The starting design is a 112-residue nanobody (VHH) directed at a DNA-(apurinic or apyrimidinic site) lyase from Bacillota. It sits against a set of the target's strands and their neighbouring loops, using all three CDRs and part of its framework. All structures and binding effects described here come from computation, not from measurement.

Target sequence: MKVDFVDGNIIVTDVECFSLALSLDCGQAFRWRQNAGVWRGVVKDKELFVSQEKEKLIFYNLKKDDLPFWIKYFDLERDYRGILDTLMCDESLNTACREYYGIRILRQEPWEALCSFIISSNNNIPRIKGIIERLCRLFGNRISEEAWAFPTVKQLSHLSPEDLAPIRAGFRSKYIVDAVQKINKEEVSLERIKGLAYEDAKLELMKIKGVGEKVADCALLYGFNYLETFPKDVWVKRVLSELYPEGLPECVNGYKGIAQQYLFHWRRNRTN

Starting nanobody sequence: EVQLVESGGGLVQAGGSLRLSCVASGIDIRRRLMAWYRQPPGNERDWVATISGGITKYADSVKGRFTVSRDNAKNTLYLQMNSLEPEDTATYYCWDLLRQIWGQGTLVTVSS

Computed backbone of the complex, before any changes:
């Protein structure tokens, strides 16, 4: 990758095996929208405007010191070409990887990912985005004219489920409060999870009310970069039964999370 | 208070040219992420062009025909429209992406 600075913008060239649009619009993140040919999002307390032209990324009005955060967030330094070549050992994965070439698992913030996937329980993407927008606007710090940071655990620590009524999360409000309380009291430690093996990390997260196996796996995959994590929803379970009745091939070992993202997106977009 | 005021619209024959202006007040457009949109009669607003500093981006339908630019001294954004087609008939708006603020619009009518 090569970095150039132009009029307060940062241009990163020679970005290989990456699609900004596919990565931001594949169901893993809920705070990105495209307008005027530009993707806008907020991660933690950082607002970004970014676009892509082939292997060139344009970061609009971005300070040089903030670029490393976004290089990490988009996981741009990981050898995805090598990973995908390994996954292509399997015929169905080969097809999915070729058709949706450039999806990357975003390295999201642990709390933001956990909270977002609690909100995702029994829910649809437009409603999830609306709930998260209201949560951030009501309880997060304003960081620009039209952007609010994701509220921290500390900022939510004094709220009851009733105080969350305005975000319209329904039964999920009590689960958000339980997560906040258990993290604040160190009954669940997001820092400790970073050092745990997958099974122990999953059990730790599942101490939270409303966090079952799927929500825990999503949080581990997207918030902690546990790439061996394989979240199972209705679409993924369908792929497993149709294509892998005897189990996943060995070539996905270590990268099951990446494999599932390609299979999920590929299967969902096949209208048959 | 931020205001965007478009002007320069009018009636023009197919193949002709127009230059639209968007005068900004309350913001400094030098490094602002600005865009042009258009709304054809009876339709939703469509993106036309985006500018930030020396970086420009265009919708496929206008590439090669339209040019977005700015005059920092006048705090003004321009849209130069060449080789106009009847399909370019629309109300044209400038837009500040950061504030999500629209101007009032200027009508362009392209006759065949």
């Amino acid at each position: 990758m090569k970095v150039d600075f132009v009029d307060g913008n940062i241009i990163v060239t020679d970005v290989e095996c990456f699609s900004l649009a596919l990565s931001l619009d594949c169901g893993q993140a809920f705070r990105w929208r495209q307008n005027a040919g530009v993707w806008r999002g907020v991660v933690k307390d950082k607002e970004l405007f970014v676009s892509q032209e082939k292997e060139k990324l344009i970061f609009y009005n971005l300070k040089k010191d903030d670029l490393p955060f976004w290089i990490k967030y988009f996981d741009l330094e990981r050898d995805y070409r090598g990973i995908l070549d390994t996954l292509m050992c399997d015929e169905s994965l080969n097809t999915a990887c070729r058709e949706y070439y450039g999806i990357r698992i975003l390295r999201q913030e642990p709390w933001e990912a956990l909270c977002s996937f609690i909100i995702s329980s029994n829910n649809n993407i437009p409603r999830i985005k609306g709930i998260i927008e209201r949560l951030c606007r009501l309880f997060g710090n304003r960081i620009s004219e039209e952007a609010w940071a994701f509220p921290t655990v500390k900022q939510l620590s004094h709220l009851s489920p009733e105080d969350l009524a305005p975000i319209r999360a329904g039964f999920r409000s009590k689960y958000i409060v339980d997560a906040v309380q258990k993290i604040n009291k160190e009954e669940v430690s997001l820092e400790r999870i970073k050092g745990l093996a997958y099974e122990d990390a999953k059990l730790e997260l599942m101490k939270i009310k409303g966090v079952g196996e799927k929500v825990a796996d999503c949080a581990l995959l997207y918030g902690f970069n546990y790439l061996e994590t394989f979240p199972k929803d209705v679409w993924v379970k369908r792929v497993l039964s149709e294509l892998y009745p005897e189990g996943l091939p060995e070539c996905v070992n270590g990268y099951k999370g990446i494999a599932q993202q390609y299979l999920f997106h590929w299967r969902r977009n096949r209208t048959n | 208070e931020v205001q965007l005021v478009e002007s320069g619209g009018g009636l023009v024959q197919a193949g002709g040219s127009l230059r639209l202006s968007c005068v900004a007040s309350g913001i400094d457009i030098r490094r602002r992420l600005m865009a042009w949109y258009r709304q054809p009669p009876g339709n939703e607003r469509d993106w036309v062009a985006t500018i930030s500093g020396g970086i420009t981006k265009y919708a496929d339908s206008v590439k090669g025909r339209f040019t977005v630019s700015r005059d920092n001294a006048k705090n003004t954004l321009y849209l130069q429209m060449n080789s106009l087609e009847p399909e370019d008939t629309a109300t044209y708006y400038c837009w500040d992406l950061l504030r999500q603020i629209w101007g009032q619009g200027t009508l362009v009518t392209v006759s065949s």

Residues are numbered sequentially along each chain, not by an antibody scheme. Framework residues Tyr37 and Trp47 and CDR2 residue Thr50 hydrogen-bond to the backbone of target Ala36, in a loop that CDR3 residue Leu97 also touches. The rest of CDR2 runs along target Asp7, Asn9, Ile11, Glu53, Ile58 and Tyr60. CDR1 meets target Phe49, Tyr60 and Asn61, while CDR3 extends past target Asn35 and Phe49 to Glu145 and Glu146. Each candidate is made from the running best and compared with it, and all substitutions are in the binder.

The first candidate carries I55V in CDR2, where Ile55 rests against the target's strand residues Asn9, Ile11 and Ile58. The substitution seems not to matter for predicted binding, and the starting design remains the running best. Val55 keeps Asn9 and Ile58 and exchanges Ile11 for Tyr60, while binder Leu97 gains a contact with target Val38. A slightly shorter branched hydrocarbon apparently covers this patch about as well.

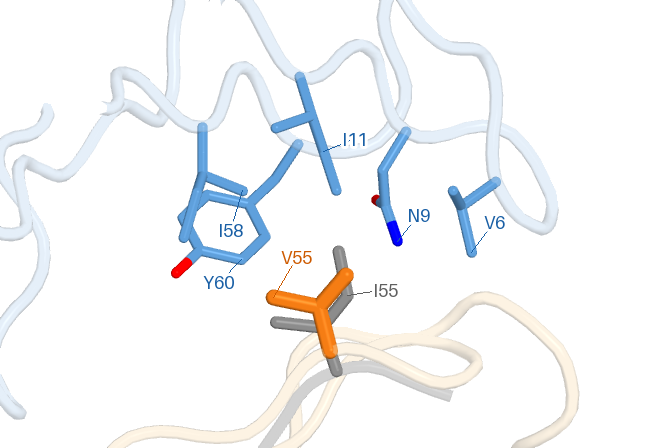
I55V beside target Asn9, Ile11, Ile58 and Tyr60, with the old side chain in gray, the new one in orange and target residues in blue. In every panel, a dashed line is a polar contact in that particular model; the description keeps to bonds found in a majority of the models.

L97K alters the CDR3 leucine that lies against target Ala36. The predicted change in binding is a large decrease, and the substitution is dropped. The variant cannot be placed on the target with confidence, so its contacts are unknown. A plausible reason is that lysine brings a charge to a nonpolar contact, where shedding water is costly without an acidic partner.

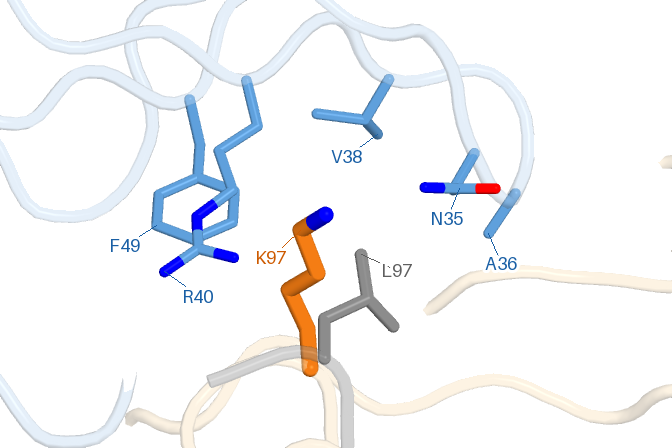
L97K, with the variant laid onto the earlier design's pose, near target Asn35, Ala36, Val38, Arg40 and Phe49.

I55T returns to the CDR2 isoleucine that contacts target Asn9, Ile11 and Ile58. Introducing it is expected to lower binding, so Ile55 stays. No reliable pose emerges. Threonine is close in shape to the tolerated valine but has a hydroxyl in place of a methyl group, which suggests that nonpolar character matters more here than exact length.

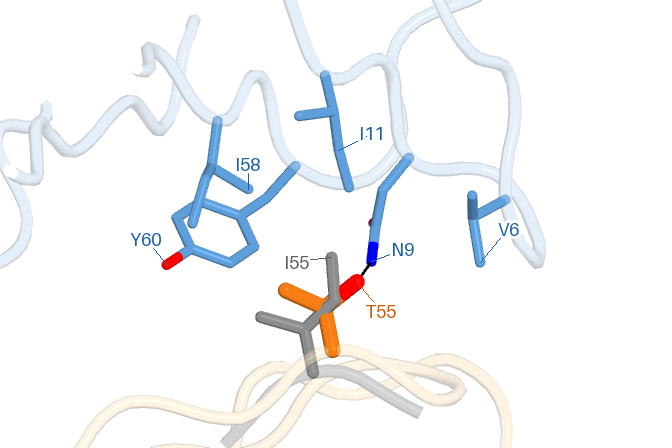
I55T with target Val6, Asn9, Ile11, Ile58 and Tyr60.

K57D reverses the charge of Lys57 in CDR2, which lies against target Gly37 and forms a salt bridge with target Glu53. Modelled binding after the substitution is sharply reduced, and the lysine is kept. The variant's placement is uncertain. Aspartate cannot pair with Glu53 and may repel it, and it is probably too short to reproduce the lysine's packing.

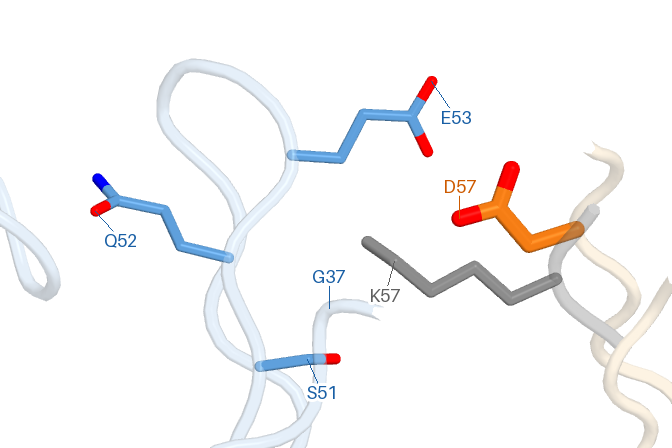
K57D with target Gly37, Ser51, Gln52 and Glu53.

G53F adds an aromatic ring at a CDR2 glycine that only grazes target Asp7. The variant is predicted to bind the target far worse and is set aside. It has no dependable bound arrangement to inspect. There may be no room for the ring, or the CDR2 turn may need backbone angles that glycine adopts most easily. In either case, a residue with little contact is not necessarily free to change.

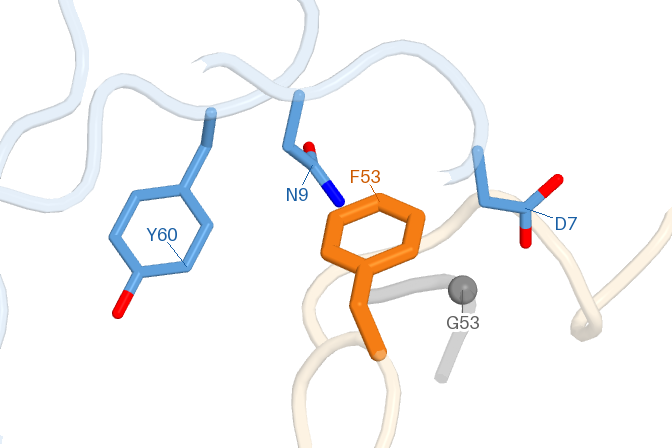
G53F with target Asp7, Asn9 and Tyr60.

R32Y and R99Y are examined together. Arg32 in CDR1 has no persistent contact with the target, whereas Arg99 in CDR3 lies along target Glu145 and forms a salt bridge with it. Computed binding is greatly diminished by the pair, and neither substitution is kept. The complex is too uncertain for contacts to be assigned. Rigid rings may fit poorly where flexible side chains stood, but the loss cannot be traced to either position or to the missing salt bridge.

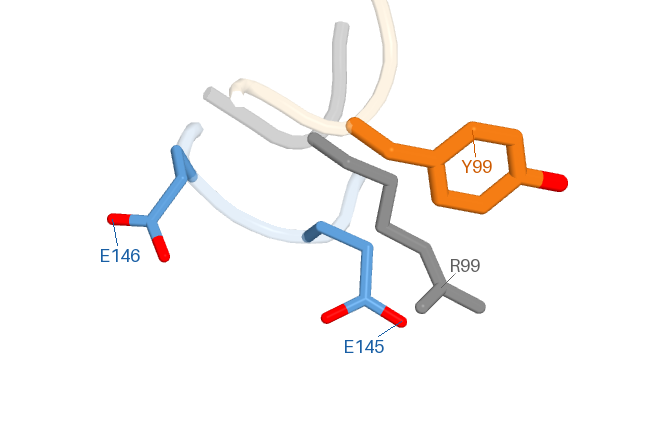
R99Y, from the paired candidate, with target Glu145 and Glu146.

R31K exchanges one basic residue for another in CDR1, where the backbone of Arg31 hydrogen-bonds to target Asn61. It seems to make no difference to predicted binding, and the running best is unchanged. Lys31 makes the same bond. Because that bond comes from the main chain, the identity of the side chain probably counts for little.

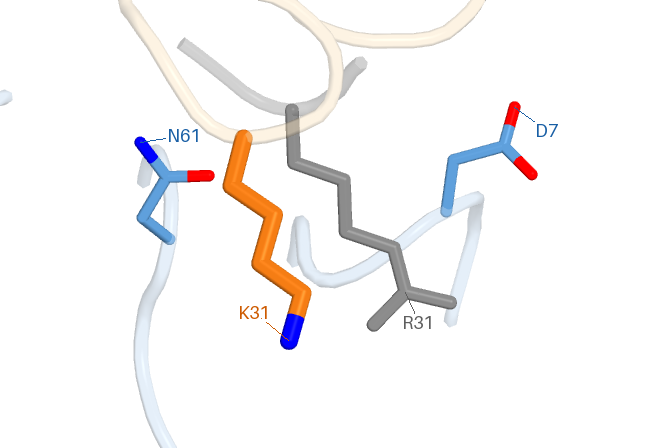
R31K with target Asp7 and Asn61.

L33D replaces the CDR1 leucine that sits against the rings of target Phe49 and Tyr60. The computed effect on binding is a steep decrease, and Leu33 is retained. No convincing pose is found. Aspartate would remove the hydrophobic contact and press a carboxylate against an aromatic surface that offers no countercharge, a likely cause of the loss.

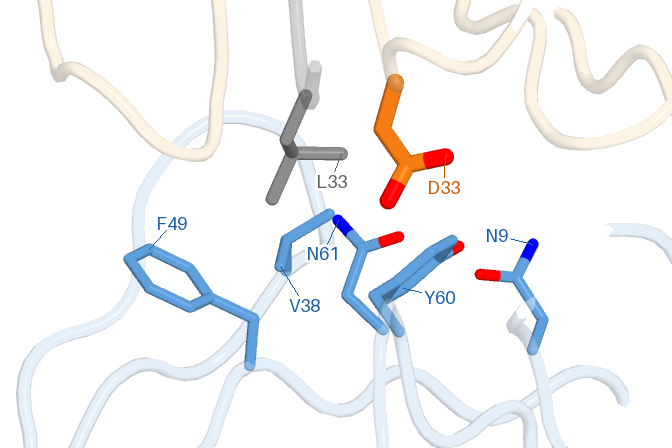
L33D with target Asn9, Val38, Phe49, Tyr60 and Asn61.

G54S changes the CDR2 glycine whose backbone hydrogen-bonds to Asp7, in a target loop. Introducing it is predicted to raise binding, and this candidate becomes the running best. Ser54 preserves the backbone bond and also bonds to Asp7 through its side chain, while binder Leu97 picks up target Val38. The small hydroxyl probably helps by reaching a nearby partner without displacing the loop. The Val38 contact is a weaker explanation, since it also appears with I55V, which brings no gain.

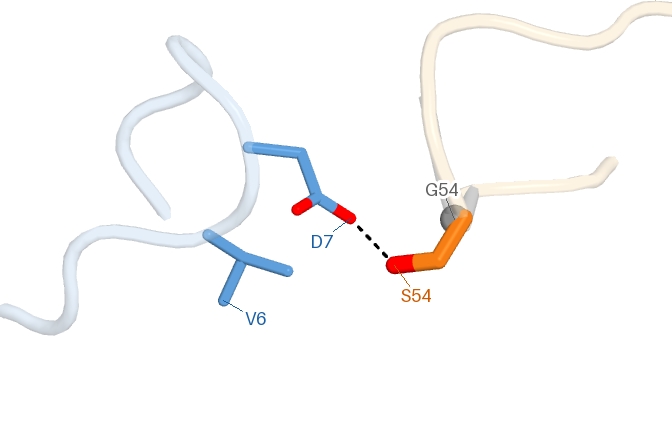
G54S with target Val6 and Asp7.

L98Q, made on the Ser54 design, alters the CDR3 leucine that contacts target Phe49. Modelled binding after the substitution is improved, and Gln98 joins Ser54 in the running best. The glutamine still lies against Phe49 and shows no new interaction, so the contacts do not explain the gain. One possibility is that the position is partly exposed, letting the methylene groups touch the ring while the amide stays in water.

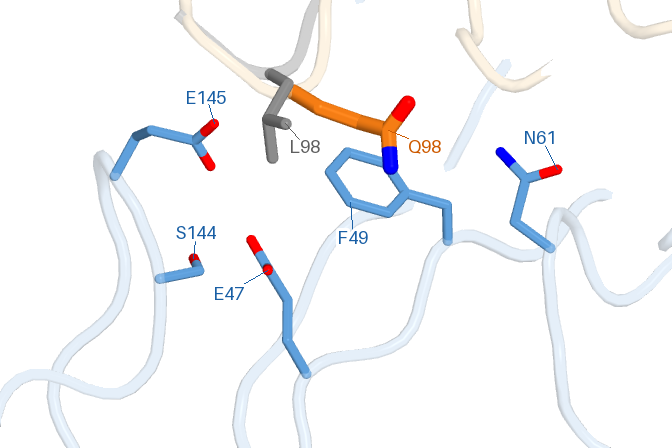
L98Q with target Glu47, Phe49, Asn61, Ser144 and Glu145.

The next candidate combines R32N and L97Y. In the running best, binder Arg32 now forms a salt bridge with target Glu145, and Leu97 contacts target Ala36 and Val38. The variant is expected to bind the target much worse and is not carried forward. Asn32 loses the salt bridge and only brushes target Asn61. Tyr97 hydrogen-bonds to the backbone of target Asn35 and lies against Val38 and Phe49, but binder Tyr37 loses both its bond and its packing with target Ala36, and binder Trp47 parts from target Gly37. The larger ring may push the framework away from this loop, although the two substitutions are not tested separately.

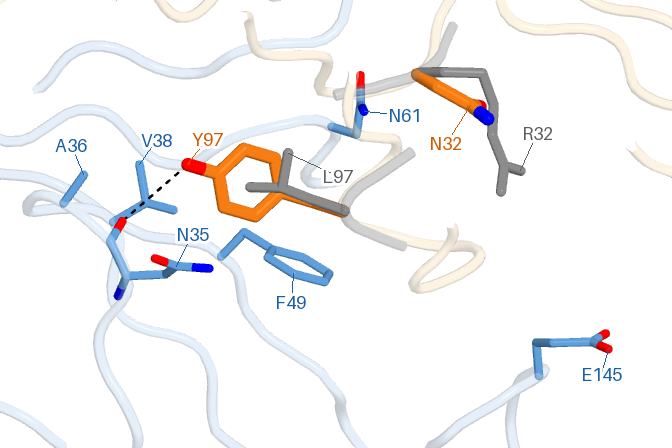
L97Y and R32N with target Asn35, Ala36, Val38, Phe49, Asn61 and Glu145.

S52Y and S54F both fall in CDR2. Ser52 hydrogen-bonds to target Asn9 through backbone and side chain and touches target Tyr60, while Ser54 bonds to target Asp7 in the same two ways. Predicted binding is strongly diminished by the pair, so both serines stay. The variant does not settle into a credible pose. As with G53F, aromatic bulk may crowd this closely fitted turn, and here the serines' side-chain bonds are removed too. The share of each substitution is unknown.

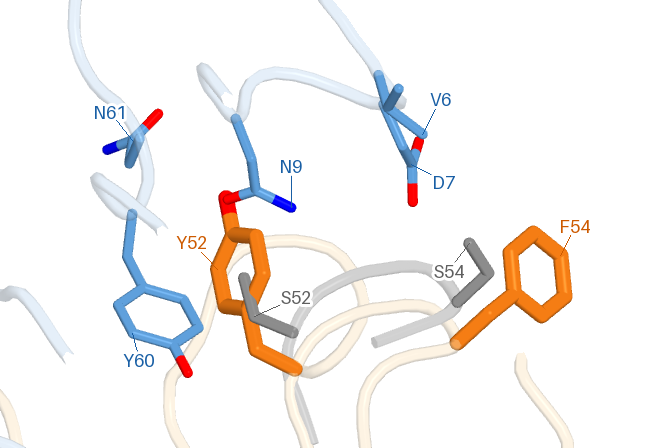
S52Y and S54F with target Val6, Asp7, Asn9, Tyr60 and Asn61.

R99L and Q100E are examined together in CDR3. Arg99 packs and pairs with target Glu145, and Gln100 rests against target Glu146. The pair seems to help predicted binding, and both substitutions enter the running best. Leu99 still touches Glu145, though the salt bridges to it from binder positions 99 and 32 are gone. Glu100 forms salt bridges with target Arg33 and Arg40 while staying against the like-charged Glu146, and the backbones of binder Leu97 and Gln98 gain hydrogen bonds to Arg40. Engaging the target's arginines plausibly outweighs both the lost pairings and the nearby repulsion, but neither substitution can be credited alone. The result also suggests that lost charge at position 99 does not by itself account for the earlier tyrosine pair.

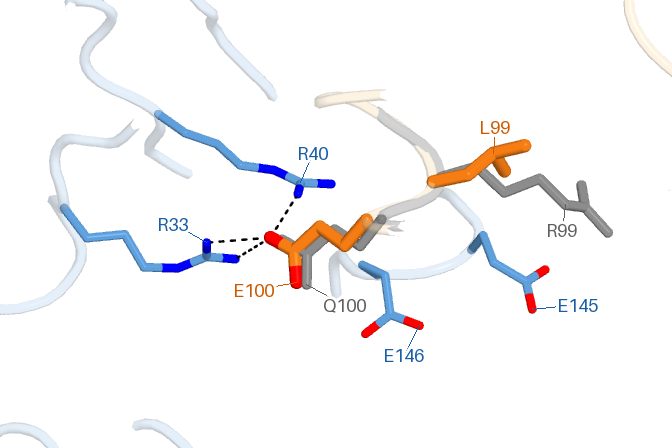
Q100E and R99L with target Arg33, Arg40, Glu145 and Glu146.

R30K and R31G alter CDR1, where Arg30 makes no lasting contact and Arg31 now only skims target Asn61. The computed change in binding is essentially none, and the running best stands. Lys30 also stays clear of the target, and Gly31 makes a backbone hydrogen bond to Asn61. Together with R31K, this suggests that the side chain at position 31 contributes little.

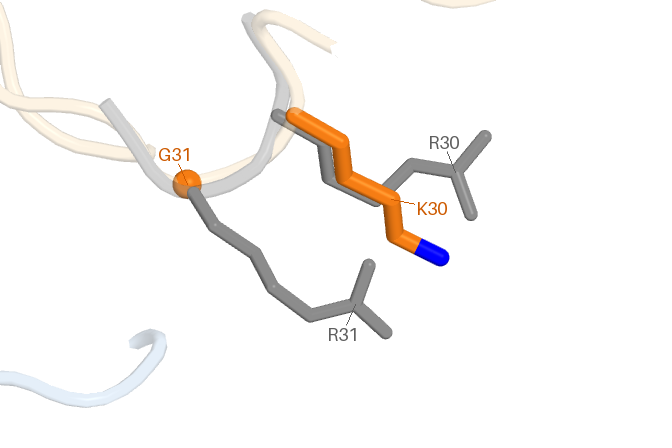
R31G and R30K, with no target residue close enough to be drawn.

I55V is tried again on the current running best, in which Ile55 still contacts target Asn9, Ile11 and Ile58. Introducing it is expected to leave binding about intact, and the isoleucine is retained. Val55 keeps Asn9 and Ile58, this time exchanging Ile11 for Val6. The patch again appears to accept either aliphatic side chain.

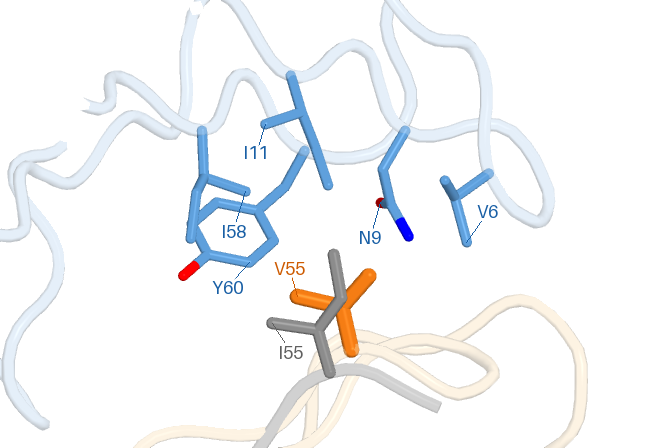
I55V on the updated design, with target Val6, Asn9, Ile11, Ile58 and Tyr60.

The best design overall carries G54S, L98Q, R99L and Q100E. Its interface is modelled with confidence, and it is predicted to bind far better than the starting design.

Final nanobody sequence: EVQLVESGGGLVQAGGSLRLSCVASGIDIRRRLMAWYRQPPGNERDWVATISGSITKYADSVKGRFTVSRDNAKNTLYLQMNSLEPEDTATYYCWDLQLEIWGQGTLVTVSS

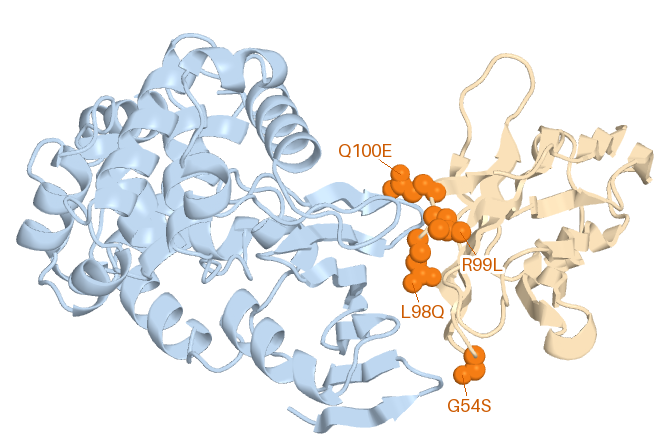
The whole final complex, with the target in pale blue, the binder in pale orange and the side chains that differ from the start as orange spheres.

For this target, the predictions favor a binder with an aliphatic core: leucine at position 33 against target Phe49 and Tyr60, leucine at 97 against target Ala36 and Val38, and isoleucine or valine at 55 near target Ile58. Binder Tyr37, Trp47 and Thr50, which are never varied, hold the target's Ala36 loop beside this core. In CDR2, the favored residues are small, with serines at 52 and 54 bonding to target Asn9 and Asp7 and glycine between them, followed by a lysine at 57 for target Glu53. In CDR3, the predictions prefer glutamine at 98 on target Phe49 and, as a pair, leucine at 99 with glutamate at 100, the latter reaching target Arg33 and Arg40. Positions 30 and 31 appear permissive. The predictions argue against charge at 33 or 97, a polar group at 55, an acid at 57 and aromatic bulk in the turn from 52 to 54. Tyrosine at 32, 97 or 99 also warrants caution, although each is seen only alongside another substitution.